# A nanobody against a bacterial calcium-binding protein

The starting design is a nanobody that sets all three of its binding loops, the CDRs, against the loops and strands of a bacterial calcium-binding protein. Every structure and outcome here is predicted by computer, and none is measured at the bench.

Target sequence: MGNDGFRLFGSDIASTRTITDFSVADDRIDLARGIFSALPAIGALNAANFIIGTAAQDADDYLVYNSGGGELYYDADGNGAAAAVKVALLSAGLAMTSADFMVY

Starting nanobody: QVQLVESGGGSVQAGGSLRLSCAASGYTSSIFAYGWFRQAPGKEREGVAALFPKLKGTYYADSVKGRFTVSLDNAKNTVYLQMNSLKPEDTALYYCAATKSTYVLFDHIDDFDYWGQGTQVTVSA

Computed backbone of the complex, before any changes:
Amino acid sequence: MGNDGFRLFGSDIASTRTITDFSVADDRIDLARGIFSALPAIGALNAANFIIGTAAQDADDYLVYNSGGGELYYDADGNGAAAAVKVALLSAGLAMTSADFMVY
Amino acid sequence: QVQLVESGGGSVQAGGSLRLSCAASGYTSSIFAYGWFRQAPGKEREGVAALFPKLKGTYYADSVKGRFTVSLDNAKNTVYLQMNSLKPEDTALYYCAATKSTYVLFDHIDDFDYWGQGTQVTVSA
Repeated sequence: MGNDGFRLFGSDIASTRTITDFSVADDRIDLARGIFSALPAIGALNAANFIIGTAAQDADDYLVYNSGGGELYYDADGNGAAAAVKVALLSAGLAMTSADFMVY
Repeated sequence: QVQLVESGGGSVQAGGSLRLSCAASGYTSSIFAYGWFRQAPGKEREGVAALFPKLKGTYYADSVKGRFTVSLDNAKNTVYLQMNSLKPEDTALYYCAATKSTYVLFDHIDDFDYWGQGTQVTVSA
């Protein structure tokens, strides 16, 4: 209510990571930099750090949205050896961009 | 099963420091989140800090940011809470908690499955 975004793992109304009514026009996903420590800067998520696909393609693809299933993954080393972690489930087929994320 | 044992509590004057330890044993490799909670007399238990091993991340309540640091020693399976610049309002029973679930928020008691017995921290003015 007093927060304009969905805060993953931080302080939020509910513990669920499933966001069935996410609106790319109206809503935002808020990423605490302490939790998502690979993200380089506070503020709007850099477009270079976000990809739509099934896996990170570059070393700086830290956020991956799979439009087929709606899964959101965090990969602290991008396309490196560490496994990506599913951090949220959204609707499939959303026109997600880096503009839908805010690092705080 | 996971067992958690806290230690390191005690009494200190305001401005002082303490380091709490939480020794984890049992099936600890699948823990998704460790949490520190505290409960002052007459208050509800509240979230203080969390550590997310797979994410390599941490989170803090606003009231302790910049003063408290949570860390994990994987070799010892021990979580630490370094508490600096302590204030009388930090006086509480401190609990270590853990969950294997990814459905977790740092300050939601019910999201954590494993709990220690607590260690007392007392900060005098």

Numbering runs sequentially along each chain. The binder's Phe32 in CDR1 and Phe52 and Leu55 in CDR2 lean on target Phe9. Further along CDR2, Thr58 and Tyr59 meet the target loop around Ile35, while CDR3 stretches from target Phe9 to Arg17. Each step edits the template, the best design so far, and is compared with it.

## CDR3 and the target's N-terminal stretch

What happens when binder Leu105, which rests on target Phe9 and Ser15, changes to His? The variant scores far below the template, and no reliable pose emerges. In the starting loop, leucine may supply nonpolar cover for Phe9 that its neighbours cannot make up.

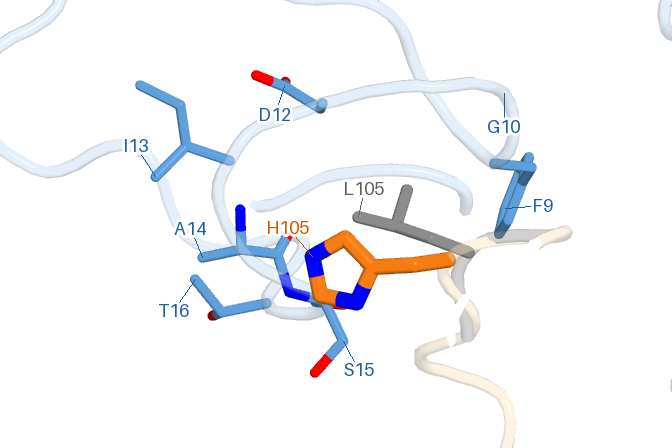
Leu105 to His, laid onto the template's pose, with the old side chain gray, the new one orange, and target residues including Phe9 and Ser15 blue. Here and below, any dashes link polar atoms that lie close in one sampled model; the text goes by what most predictions agree on, which may be fewer bonds.

Binder Thr102 hydrogen-bonds to target Arg17, while binder Phe106 pairs its backbone with target Phe9 and lies over Gly10 and Ser11. How do Thr102 to Arg and Phe106 to Tyr fare together? They score far below the template, leaving the placement uncertain. Repulsion between arginines or a poorly accommodated hydroxyl could be responsible.

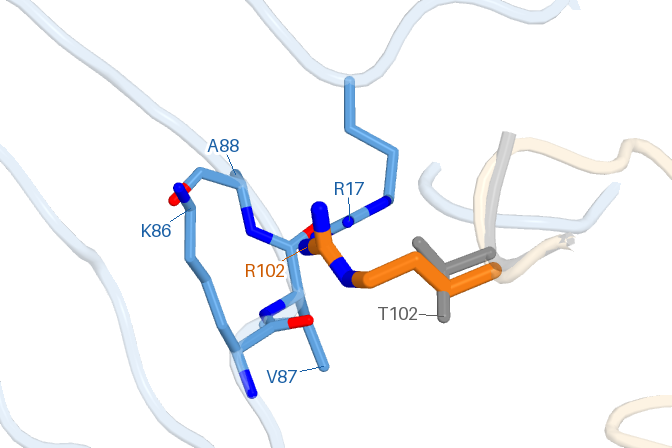
Thr102 to Arg, laid onto the template's pose near target Arg17, Lys86 and Val87.

What about Tyr103 to Glu with Asp107 to Leu, where the binder's tyrosine leans on target Arg17 and its aspartate grazes Gly10 and Ser11? This pair scores below the template. No dependable pose shows whether glutamate reaches the arginine, and neither edit can be blamed alone.

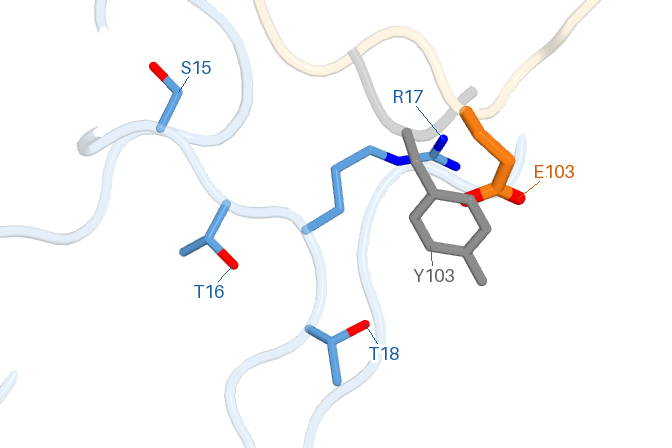
Tyr103 to Glu beside target Ser15, Thr16, Arg17 and Thr18.

And if the only edit is Tyr103 to His, changing the ring that meets target Arg17? The result scores about level with the template, which stays as it is. Histidine also lies against Arg17, so either flat ring seems to serve.

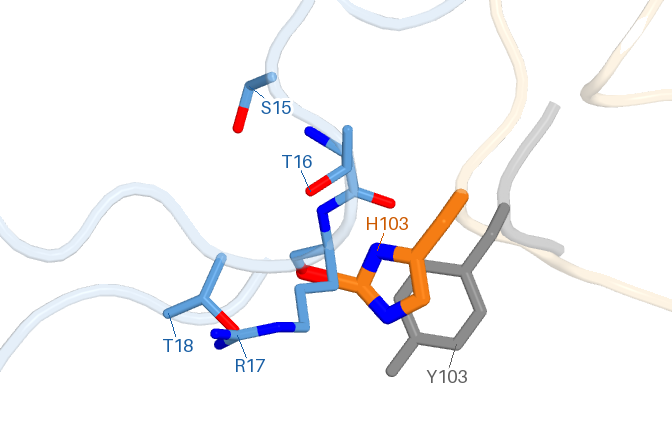
Tyr103 to His with the target stretch from Ser15 to Thr18.

Binder Thr102 still bonds to target Arg17, and binder Val104 only brushes target Phe9. What follows from Thr102 to Asn with Val104 to Met? The design scores above the template and takes its place. Asn102 touches Phe9 and hydrogen-bonds to the backbone of target Lys86, while Met104 settles against Phe9. Fuller burial of that ring and the link to the strand may both contribute.

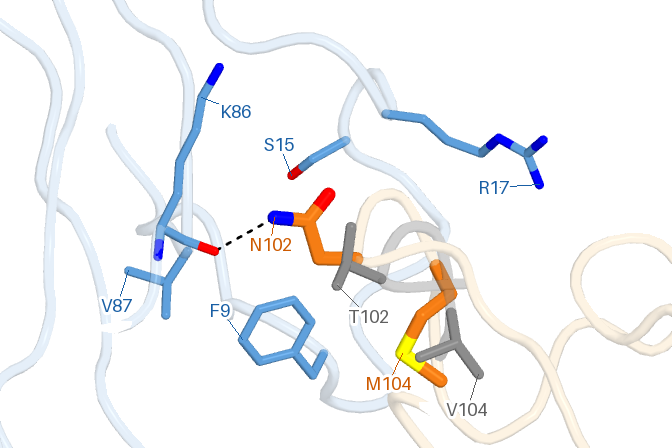
Thr102 to Asn and Val104 to Met near target Phe9, Arg17 and Lys86.

Suppose the next step makes Asn102 to Phe and Tyr103 to Phe: what comes of altering both the contact with target Phe9 and Lys86 and the one with Arg17? Scoring above the template, this pair is carried forward. Phe102 spreads across target Phe9 and the strand from Lys86 to Leu89, whereas Phe103 just grazes Leu89. Binder Leu55 also reaches target Val87, and binder Lys56 loses a backbone hydrogen bond to target Ser37. Broader nonpolar packing is a plausible reason, though the edits are not separated here.

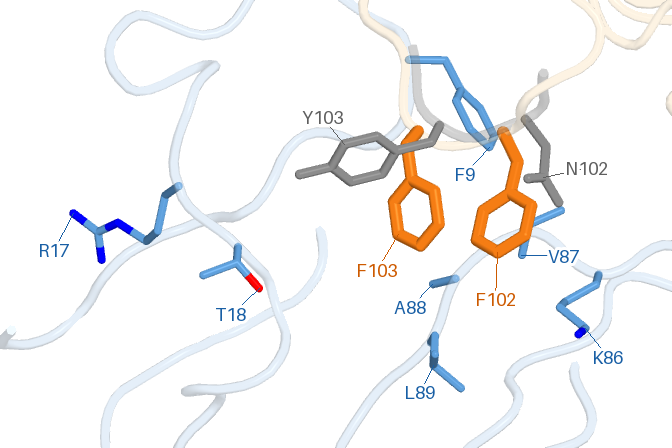
Asn102 to Phe and Tyr103 to Phe with target Phe9, Arg17 and Lys86 to Leu89.

Binder His108 has no lasting contact with the target, so what does His108 to Leu do? It scores far below the template, even though the leucine reaches target Phe9. The contacts do not explain this loss; perhaps histidine helps shape CDR3.

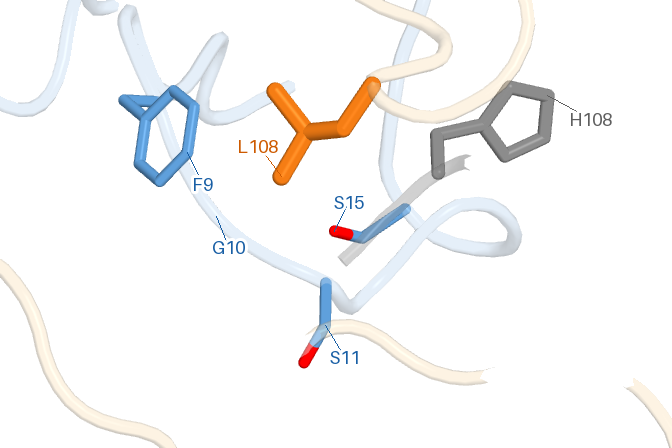
His108 to Leu near target Phe9, Gly10, Ser11 and Ser15.

Binder Thr58 pairs backbone to backbone with target Gly34 and Ile35, and binder Leu105 now touches target Phe9 and Asp12. Where do Thr58 to His and Leu105 to Val land? They score about even with the template and are not kept. His58 retains the backbone bonds, which need no particular side chain, and presses on Gly34, while Val105 only skims Phe9 and Gly10. Binder Phe32 picks up target Val85, and binder Phe103 picks up Arg17. Gains and losses may cancel.

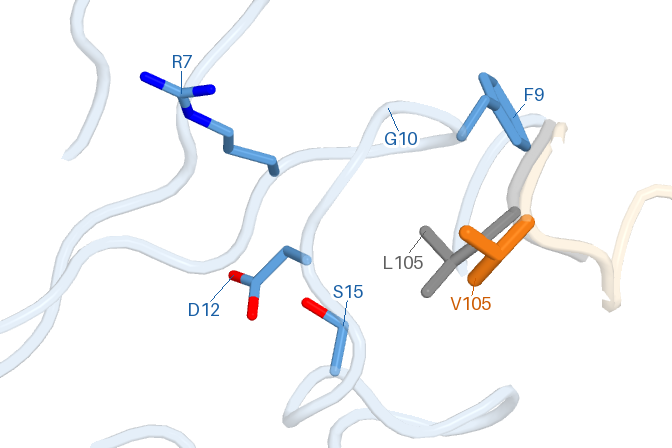
Leu105 to Val beside target Phe9, Gly10 and Asp12.

What of Phe106 to Leu, at the binder residue that bonds to the backbone of target Phe9 and covers Gly10 and Ser11? This single edit scores far below the template. Leucine keeps no stable contact, not even the backbone bond. A flat ring can lie closely over glycine, and that fit probably holds the main chain in position.

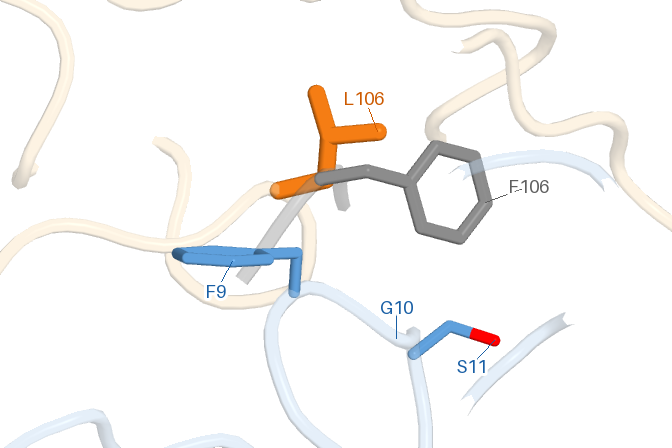
Phe106 to Leu with target Phe9, Gly10 and Ser11.

How does Leu105 to His fare in the present template, where the leucine touches target Phe9 and Asp12? This time it scores above the template and is adopted. His105 hydrogen-bonds to the backbone of target Gly10 and rests against Asp12. Only binder positions 102 to 104 have changed since the first step. With Phe102 and Met104 now covering Phe9, position 105 is plausibly free to take a polar role.

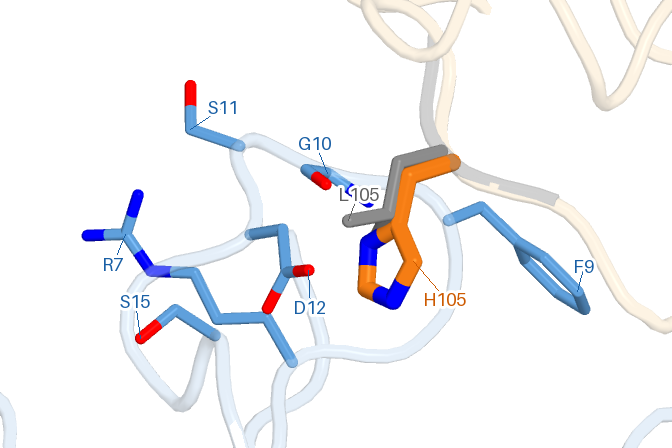
Leu105 to His among target Phe9, Gly10, Ser11 and Asp12.

## CDR2 and the loop around target Ile35

Binder Tyr59 nestles among target Gly10, Ala32, Ile35 and Tyr104, and hydrogen-bonds to the backbone of target Ser11. What is the effect of Tyr59 to Gly? The variant scores below the template. Glycine scarcely reaches Ile35, and binder Leu55 loses target Val87, although binder Asp107 gains target Ser11. The tyrosine likely bridges target loops that glycine cannot span.

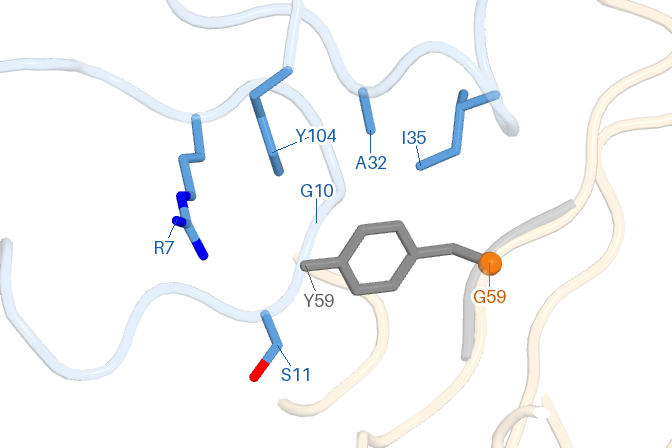
Tyr59 to Gly with target Gly10, Ser11, Ala32, Ile35 and Tyr104.

What happens with Leu55 to Ser and Gly57 to Tyr, given that the binder's leucine covers target Phe9, Val85 and Val87 and its glycine brushes Gly34 and Ile35? Together they score far below the template, with no trustworthy pose. Serine may uncover a nonpolar patch, or tyrosine may strain a turn suited to glycine.

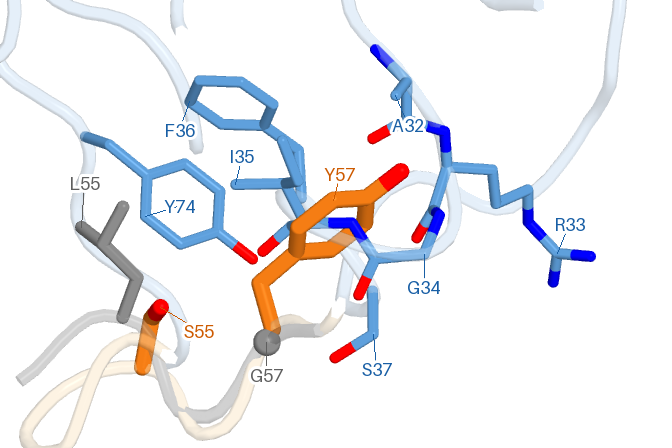
Leu55 to Ser and Gly57 to Tyr, laid onto the template's pose near target Gly34, Ile35 and Tyr74.

Binder Tyr59 spans the target loops bearing Gly10 and Ile35, and binder Phe103 now rests on target Leu89. How does Tyr59 to Lys with Phe103 to Leu turn out? The design scores far below the template and cannot be placed with confidence. A flexible, charged chain may substitute poorly for the tyrosine ring, but the second edit could also matter.

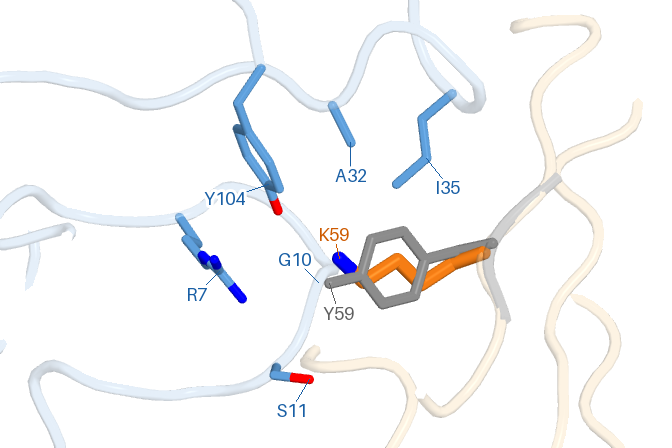
Tyr59 to Lys, laid onto the template's pose near target Arg7, Ile35 and Tyr104.

What if rings replace rings, with Phe32 to His at target Phe9 and Tyr59 to Phe between those same loops? This step also scores far below the template, and its pose is unresolved. Removing the hydroxyl may cost the bond to target Ser11, and histidine may be too polar beside Phe9; their shares are unknown.

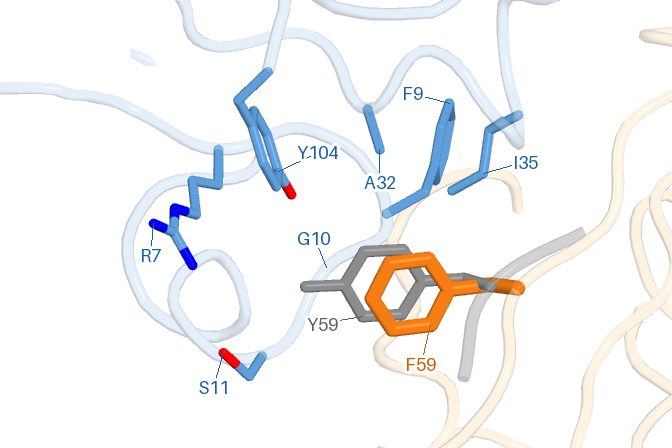
Tyr59 to Phe beside target Ser11, Ala32, Ile35 and Tyr104.

## CDR1 and CDR3 around target Phe9 and Asp12

Binder Phe102 lies across target Phe9, Lys86, Val87 and Ala88. What does Phe102 to Val bring? It scores below the template. Valine makes only glancing contact with Phe9 and Lys86, suggesting that a nonpolar side chain here also needs reach.

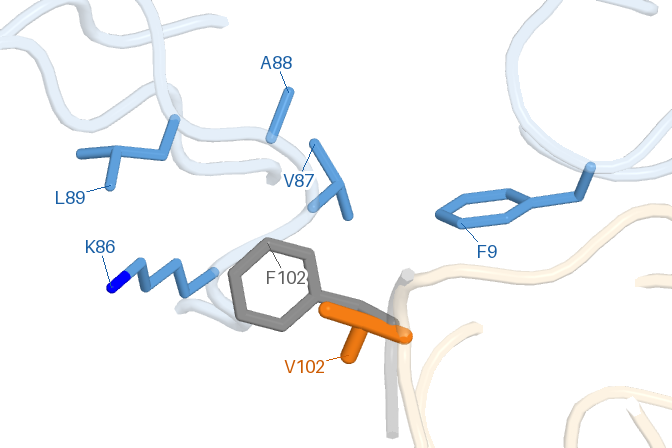
Phe102 to Val with target Phe9 and the strand from Lys86 to Leu89.

And Phe32 to Arg, replacing the binder ring that leans on target Phe9 from CDR1? Arginine scores far below the template, yielding no convincing pose. Putting a charge into this cluster of nonpolar side chains is probably costly.

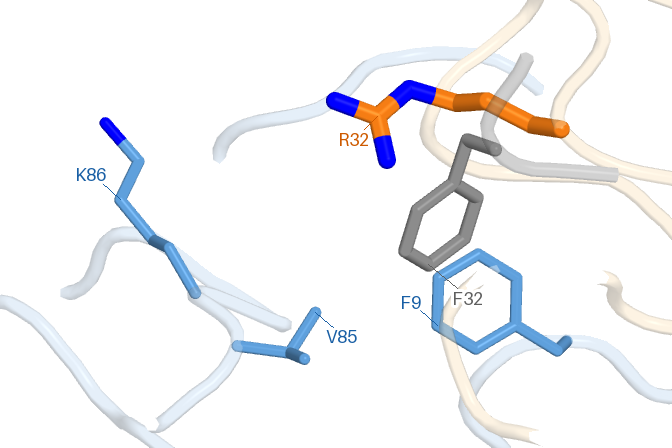
Phe32 to Arg near target Phe9, Val85 and Lys86.

Binder Met104 also presses on target Phe9, so how does Met104 to Ser compare? The edit scores far below the template. Serine hardly reaches the ring, and binder Lys54, Leu55 and Tyr59 lose their links to target Val85, Val87 and Ser11, respectively. Binder Lys56 regains its bond to target Ser37, and binder Phe102 meets Arg17. Methionine's length may help seat the wider interface.

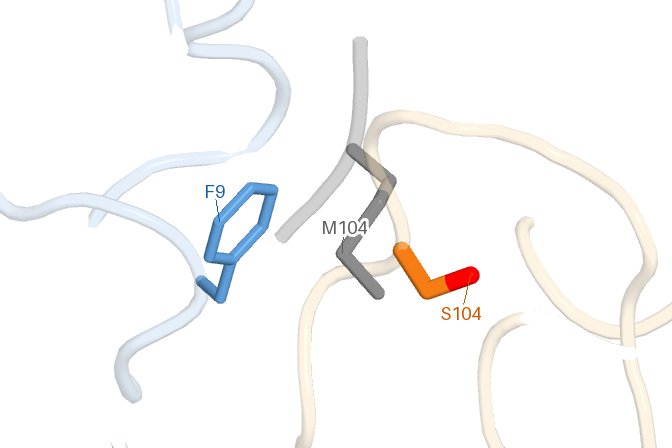
Met104 to Ser beside target Phe9.

Binder His105 bonds to the backbone of target Gly10 and touches Asp12, and binder His108 now lies against Asp12 and hydrogen-bonds to it. What results from His105 to Leu with His108 to Tyr? The pair scores far below the template. The pose shifts, and neither new residue holds a contact. Binder Tyr59 loses target Ser11 and Tyr104, and binder Phe106 loses its backbone pairing with Phe9. Since leucine was workable at 105 earlier, the edit at 108 likely adds to the damage.

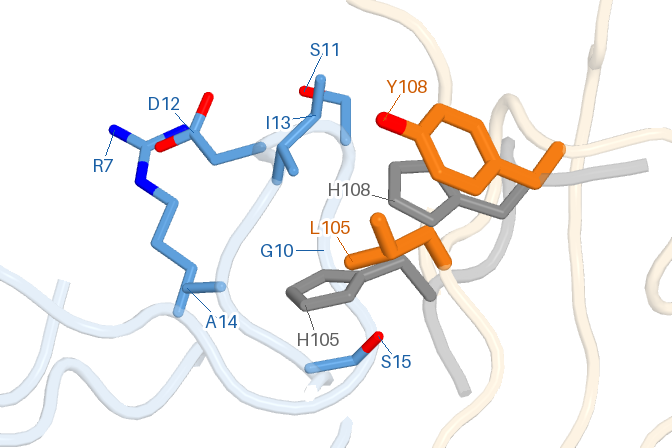
His105 to Leu and His108 to Tyr with target Gly10, Ser11 and Asp12.

## The whole interface

The best design carries Thr102 to Phe, Tyr103 to Phe, Val104 to Met and Leu105 to His, all in CDR3. It scores far above the start, and its interface is predicted with confidence.

Final nanobody: QVQLVESGGGSVQAGGSLRLSCAASGYTSSIFAYGWFRQAPGKEREGVAALFPKLKGTYYADSVKGRFTVSLDNAKNTVYLQMNSLKPEDTALYYCAATKSFFMHFDHIDDFDYWGQGTQVTVSA

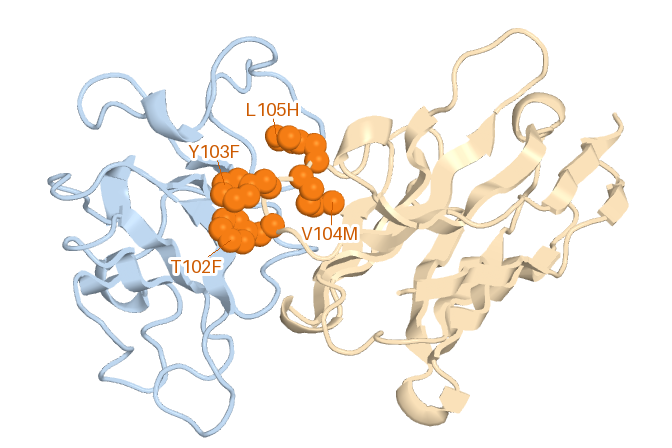
The final complex, with the target pale blue, the binder pale orange, and side chains that differ from the start as orange spheres.

The predictions favor a nonpolar enclosure for target Phe9, built from binder Phe32, Phe52, Leu55, Phe102 and Met104. A large ring at 102 also reaches the neighbouring target strand, and a long side chain suits 104.

Around that core, they favor hydrogen bonds to the target's loop backbones. Binder Phe106 pairs with Phe9, binder Tyr59 bonds to Ser11 while bridging the loops, and the main chain at binder position 58 pairs with Gly34 and Ile35. Histidines at 105 and 108 suit the polar edge at target Gly10 and Asp12, though His105 is favored only with the edits at 102 to 104 in place. Binder positions 58 and 103 appear to allow some variety.

The predictions argue against charge at binder position 32, smaller side chains at 59, 102 or 104, losing the ring at 106, and replacing His108, even where it seems to touch nothing.